The target was an Asp/Glu/hydantoin racemase from the Terrabacteria group.

Target sequence: MNQTTRTIGVLHTGAFLTSNFNELFAEILPDYAVANVVDESLIQRTIEAGHLTARTRRRVAQHLFCLEDLGVEALLVTCSSIGPAVDATRPMLEVPALRVDAAMAARAVSIGPRIGVLATLETTLAPTATMIREQATAVGADVTVDERVCEGAYEAVKSGDVERHDLIVSQGLEDLASKVDVVVLSQASMARSAELLESLGNLPPILTSPRLGVEALRDLLTEAP

Starting minibinder sequence: MSEKSRKIIEEAIKILREKPGKPVFVPPNDKQFFLIGNLPLSEDETKEAAERNIKVLEEYLKK

This is the structural model for those sequences.
Amino acid sequence: MNQTTRTIGVLHTGAFLTSNFNELFAEILPDYAVANVVDESLIQRTIEAGHLTARTRRRVAQHLFCLEDLGVEALLVTCSSIGPAVDATRPMLEVPALRVDAAMAARAVSIGPRIGVLATLETTLAPTATMIREQATAVGADVTVDERVCEGAYEAVKSGDVERHDLIVSQGLEDLASKVDVVVLSQASMARSAELLESLGNLPPILTSPRLGVEALRDLLTEAP
Amino acid sequence: MSEKSRKIIEEAIKILREKPGKPVFVPPNDKQFFLIGNLPLSEDETKEAAERNIKVLEEYLKK
């Protein structure tokens, strides 16, 4: 049977992120259909364990294999905490698989040596910091990474209290911003908080992953010779 | 949004309210689709996820 629709596969760990990514896909990749999978157990089990377990890595791989079998042209994983599972699965895939925060990490290294990482979950700090340090090593840059957690913000957004989440993130950003050349928001859910703070002015660049990740995916799919 | 897509979303909300752990397939628009699946969660976690998913689907119905 001939496939007449070009499709991207996306794995999320929370349904609340799907609207933002759907808007970005409609803007940046309008000719593609998107096959979304939402599995909240991936983040729930990772938080409970305090790290990415082998069982959770297996579930991520299973989702990526199923999406590949649908005939998608590329895969995107939007959760930073489970991102290392993408790297572990990639050798078994015939299509590219991107971690949403990879382009953001590369951009941060290009901006300057003092890099702040702001997260709402402890489980995203190490994967994000490791990705930044790996990018720096790959280009021969010497960087420092200042890692911070916005305590209470994740519980707020999970319970639907978006305003409290944004306030806590704003306060963490203000404290970190004067000490670094660039701030990385390690979770895709923080992107709206960054937009609100840009109106305050005179902050270092604040990077978020959703737009940069979708643009990287577009570049991958549309620039092949 | 098409009338067919609207009916599918409304049925998905009904299923999630009545049987929170049951997997549903939801096509949010012509370019994208949304998969809400059966998850290895506790009964309480499953109910909480269903409530969050219903809120997301209700937002799609407003568009």

Every structure and ranking here is a computed prediction, with no measurement of binding behind it.

## Mutant 1: positions 39 and 45

The binder was changed from L to R at position 39, in a loop, and from E to D at position 45, in its second helix. This ranked worse than the starting design. Neither sequence settled reliably on the target, so contacts could not explain the drop.

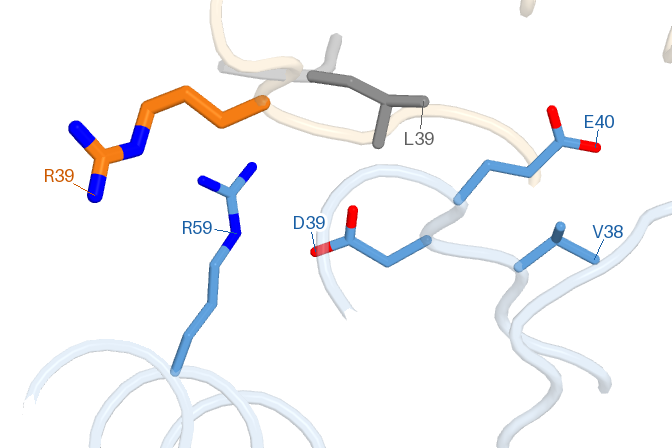
L to R at position 39 near target V38, D39, E40 and R59, with the old side chain gray, the new one orange and target residues blue. Dashes in these pictures mark polar contacts in a single prediction; a bond that most other predictions lack is treated as absent in the text.

## Mutant 2: positions 49 and 53

Substituting A to R at position 49 and N to P at position 53, both in the second helix, made the design rank worse. Its placement remained uncertain. Proline tends to break helices, a possible cause that could not be separated from the added arginine.

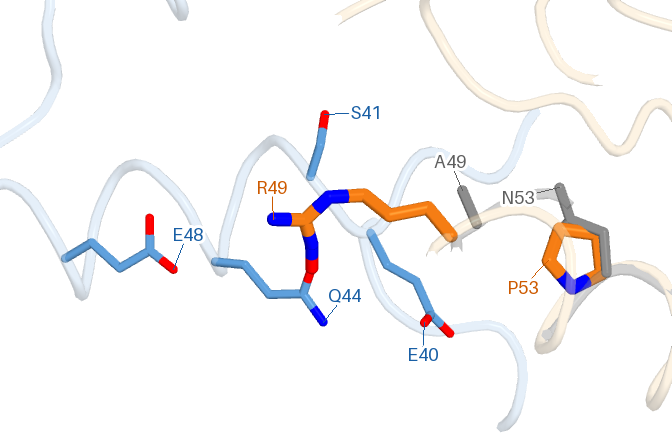
A to R at position 49 and N to P at position 53, with the old binder overlaid on the new pose, near target E40, S41, Q44 and E48.

## Mutant 3: positions 31 and 52

This mutant combined K to F at loop position 31 with R to N at helix position 52, and it ranked worse than the start. Both substitutions removed positive charge, but there was no dependable model of the complex to show whether that mattered.

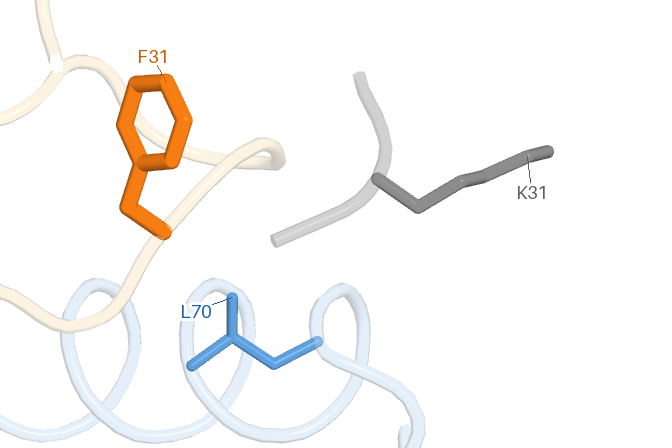
K to F at position 31 near target L70, with the old binder overlaid on the new pose.

## Mutant 4: positions 49 and 56

With A to N at position 49 and V to S at position 56, the design ranked worse. Small nonpolar side chains on the second helix had become polar, and the binder still had no well-defined site in which to judge them.

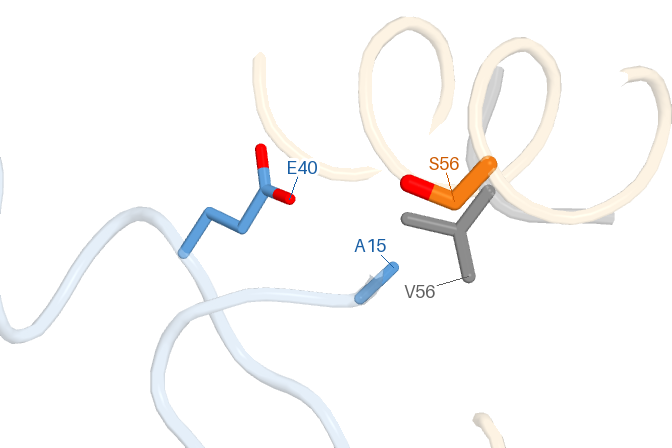
V to S at position 56 near target A15 and E40, with the old binder overlaid on the new pose.

## Mutant 5: position 40

P to R at loop position 40 ranked about level with the start. Unlike the starting design, this mutant could be placed on the target, where the backbone of R40 hydrogen-bonded to target R45. The new arginine also lay near target R55, and repulsion between their positive charges may have offset any gain. The substitution was not kept.

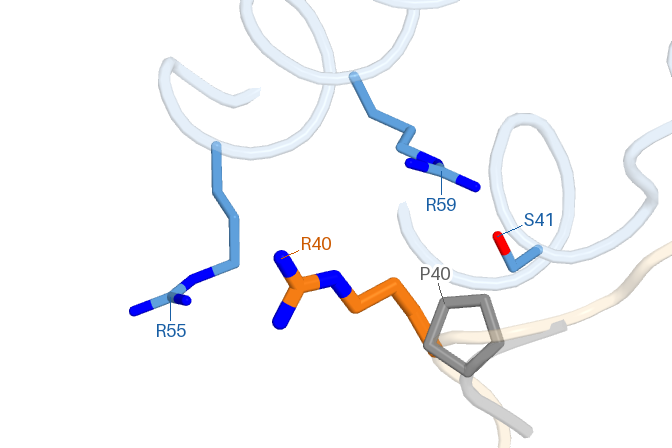
P to R at position 40, with target S41, R55 and R59.

## Mutant 6: positions 31 and 33

K to Y at loop position 31, together with F to Y at position 33 in the binder's second strand, ranked worse. Tyrosine can both pack and hydrogen-bond, but the modelled complex was too uncertain to assign either role or to explain the result.

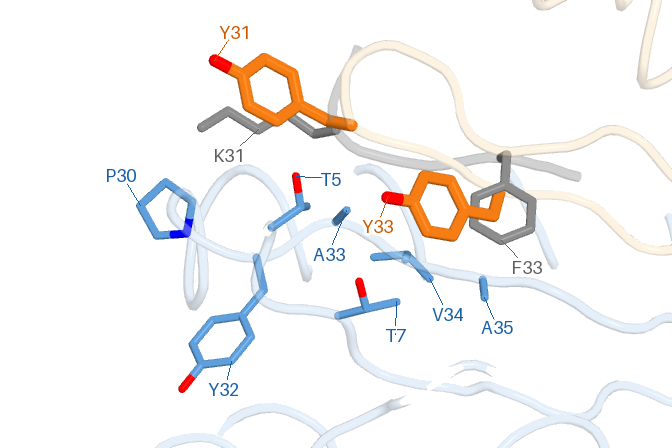
K to Y at position 31 and F to Y at position 33, near target T5, T7, P30 and Y32 through A35.

## Mutant 7: position 34

After F to K at position 34, in the second strand, the design ranked worse than the start. Trading an aromatic ring for a flexible, charged chain may have removed useful hydrophobic surface, though no reliable contacts were available to confirm it.

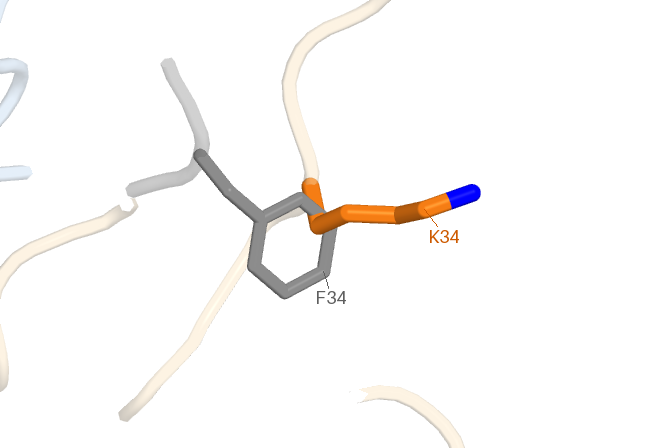
F to K at position 34, with the old binder overlaid on the new pose and no target residue close enough to draw.

## Mutant 8: positions 33 and 52

The pairing of F to L at strand position 33 and R to H at helix position 52 also ranked worse. Both side chains became smaller, and position 52 lost most of its charge. With the binder's position unresolved, the cause stayed open. The starting sequence remained the best design so far.

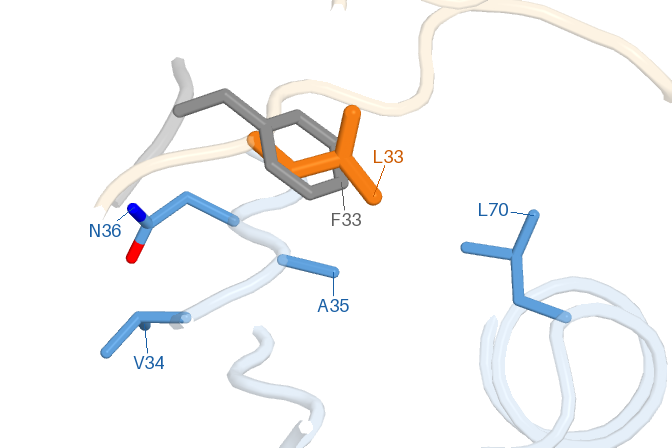
F to L at position 33, with target V34, A35, N36 and L70.

## Mutant 9: position 37

G to V at position 37, in the second strand, ranked far better. The binder now took a defined position, with the backbone of V37 hydrogen-bonded to the backbone of V38 in a target strand. Glycine is flexible and a poor strand former, whereas beta-branched valine favors an extended chain. Since the contact ran through the backbone, valine probably helped by holding the strand in shape for pairing. This mutant became the best design so far, and V37 was carried forward.

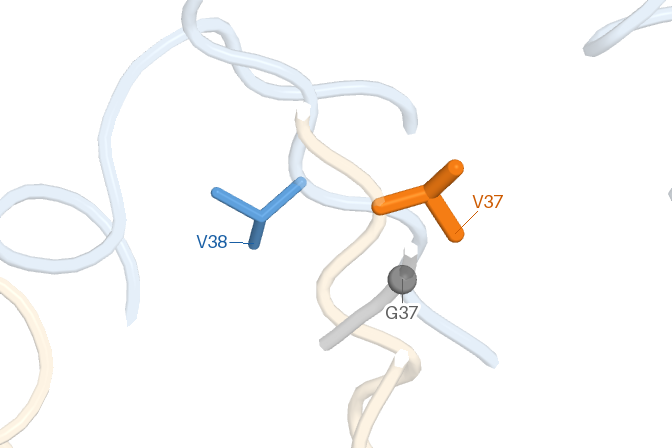
G to V at position 37, with target V38.

## Mutant 10: position 41

L to S at loop position 41 ranked about the same as the best design so far. The leucine had rested against target S41 and Q44, while the serine only grazed target R45. Binder N38 lost its hydrogen bond to the backbone of target E40, and binder L39 exchanged a backbone hydrogen bond to target R59 for packing against it. The loop seemed able to rearrange at little cost. L41 was retained.

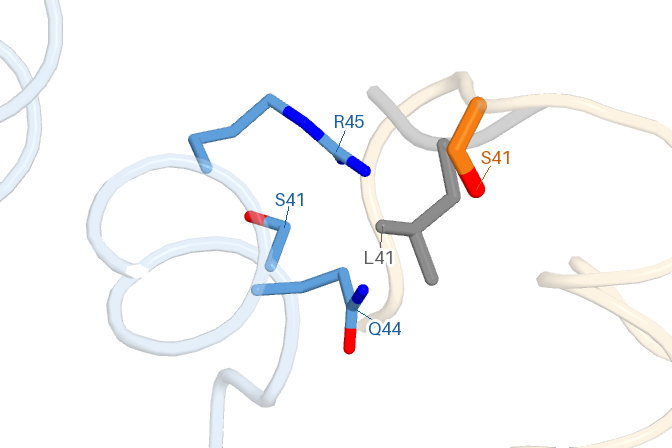
L to S at position 41, with target S41, Q44 and R45.

## Mutant 11: positions 39 and 56

Changing L to H at loop position 39 and V to Y at helix position 56 gave a design that ranked worse. The backbone hydrogen bond from position 39 moved from target R59 to target S41. Y56 kept the valine's packing on target A15 and F16, extended it to S19, and hydrogen-bonded to T18 and the S19 backbone.

Meanwhile, binder Y60 lost its own bond to that backbone, and binder Q32 lost its bond to the backbone of target N22. The larger residue may have displaced existing interactions, although the histidine could also have been responsible.

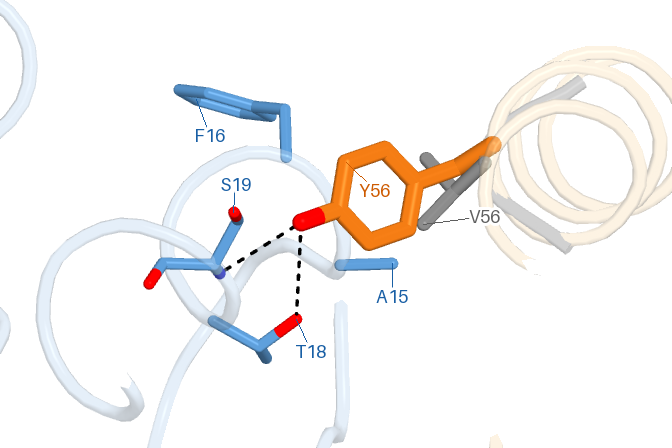
V to Y at position 56, with target A15, F16, T18 and S19.

## Mutant 12: position 36

I to R at position 36, in the second strand, ranked far worse. The isoleucine had made only light contact with target A15 and V38. The arginine just brushed V38, and the backbone hydrogen bond from binder L39 to target R59 disappeared. These small changes hardly explained so large a fall. Isoleucine may have supported the strand or the binder's core in a way a long, charged side chain could not.

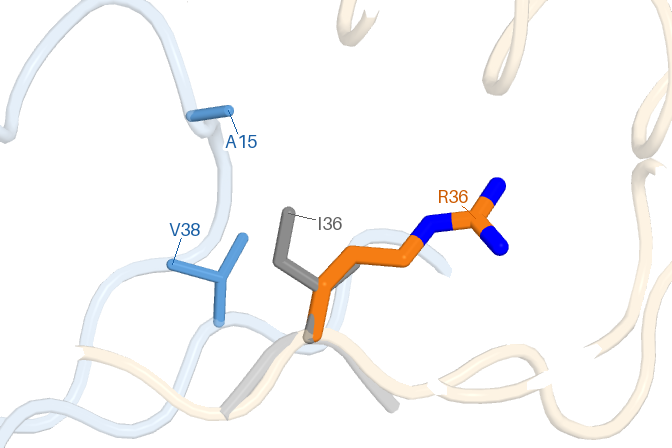
I to R at position 36, with target A15 and V38.

## Mutant 13: position 52

With R to M at position 52, in the second helix, the design ranked worse. R52 had formed a salt bridge with target E40, whereas methionine found no lasting contact with the target. Methionine is also long and suits a helix, so the missing positive charge was the likely cause. R52 stayed.

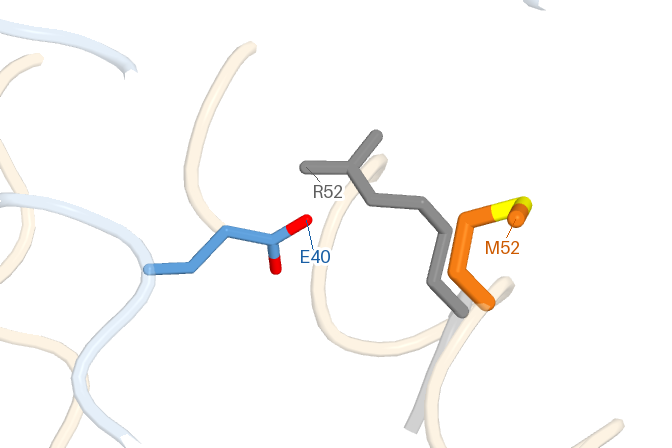
R to M at position 52, with target E40.

## Mutant 14: positions 32 and 49

Q to F at strand position 32, combined with A to S at helix position 49, ranked far better. Q32 had lain against target N22 and V34 and hydrogen-bonded to the N22 backbone. F32 gave up that bond but packed across target T18, F21, N22, V34 and N36, a patch between helix and strand that appeared to suit a broad, nonpolar ring. Where A49 had scarcely reached target E40, the hydroxyl of S49 could hydrogen-bond to it.

Binder N29 gained a hydrogen bond to target N22 as binder Y60 lost one, and binder F33 gained packing on target V34. Either substitution could have contributed, and neither was tested alone. Both were carried forward in the new best design so far.

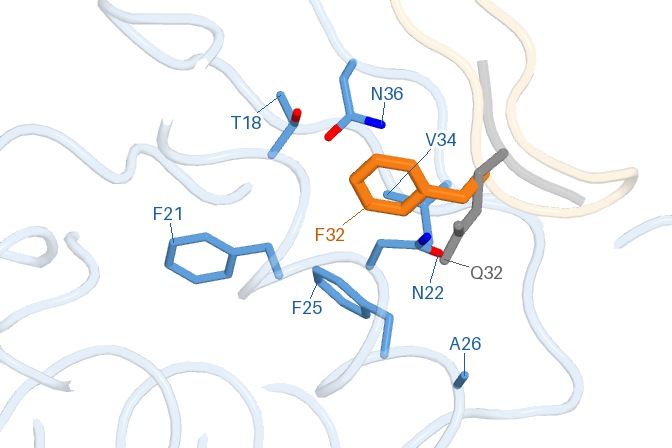
Q to F at position 32, with target T18, F21, N22, F25, A26, V34 and N36.

## Mutant 15: position 35

L to I at position 35, in the second strand, left the ranking essentially unchanged. Both residues made the same backbone hydrogen bonds with target N36 and V38, as might be expected for similar side chains at a position that paired through its main chain. Binder N38 gained packing on target E40, while binder F33 lost packing on target V34. L35 was retained.

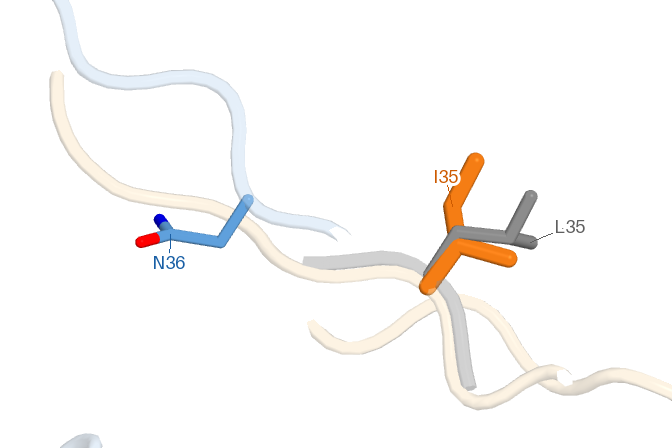
L to I at position 35, with target N36.

## Mutant 16: positions 49 and 60

S to K at position 49 and Y to F at position 60, both in the second helix, ranked far worse. The binder could no longer be placed with confidence. S49 had hydrogen-bonded to target E40, and Y60 had packed on target S19 while hydrogen-bonding to T18 and the S19 backbone. Phenylalanine lacks the hydroxyl for those bonds, and lysine may have been too long for its site despite a charge complementary to E40. Their effects could not be separated, and neither was kept.

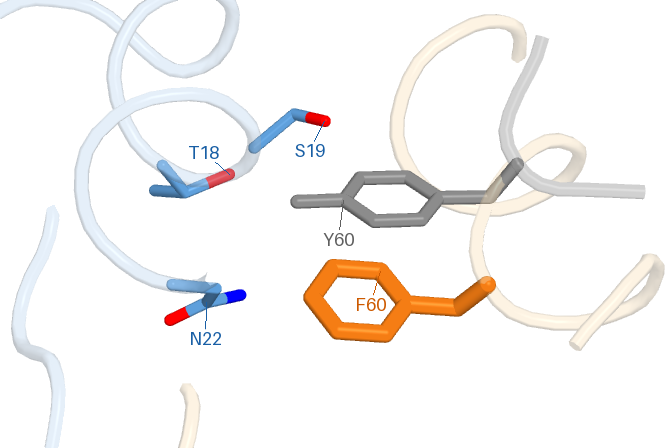
Y to F at position 60, with target T18, S19 and N22.

## What the target favors

The best design overall was mutant 14, carrying G to V at position 37, Q to F at position 32 and A to S at position 49. It ranked far better than the start, with a confidently predicted interface.

Final sequence: MSEKSRKIIEEAIKILREKPGKPVFVPPNDKFFFLIVNLPLSEDETKESAERNIKVLEEYLKK

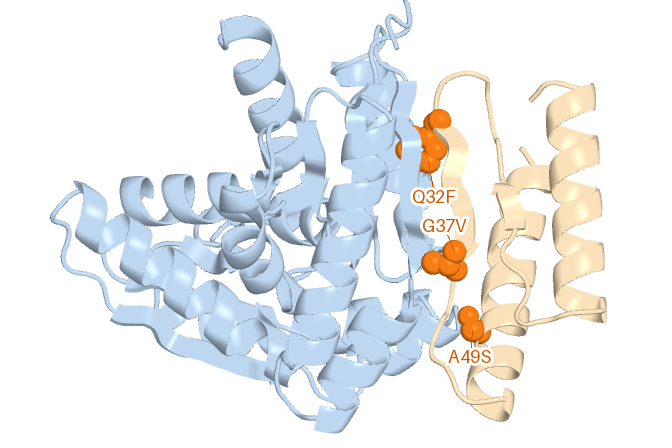
The whole final complex, with the target pale blue, the binder pale orange and side chains that differ from the start as orange spheres.

The predictions favor a binder strand that pairs with target V34 through V38, using the backbones of binder K31, F33, L35 and V37. Strand-forming side chains suit this stretch: valine rather than glycine at 37, isoleucine at 36, and leucine or isoleucine at 35. Aromatic rings at 32 and 34 supply the packing, with F32 spanning the target's helix and strand and F34 lying on target T18, N36 and V38.

On the binder's second helix, the models favor a positive R52 and a small, polar S49 facing target E40, a compact V56 on target A15 and F16, and a hydroxyl-bearing Y60 at target T18 and S19. Support for the choices at 32, 49, 56 and 60 came from contacts and paired substitutions only. Loop positions 40 and 41 appeared more tolerant.

The predictions argue against positive side chains at binder positions 34 and 36 and against losing the charge at 52. Bulky residues at 49 or 56 and removal of the hydroxyl at 60 are also best avoided, though the evidence there is less direct.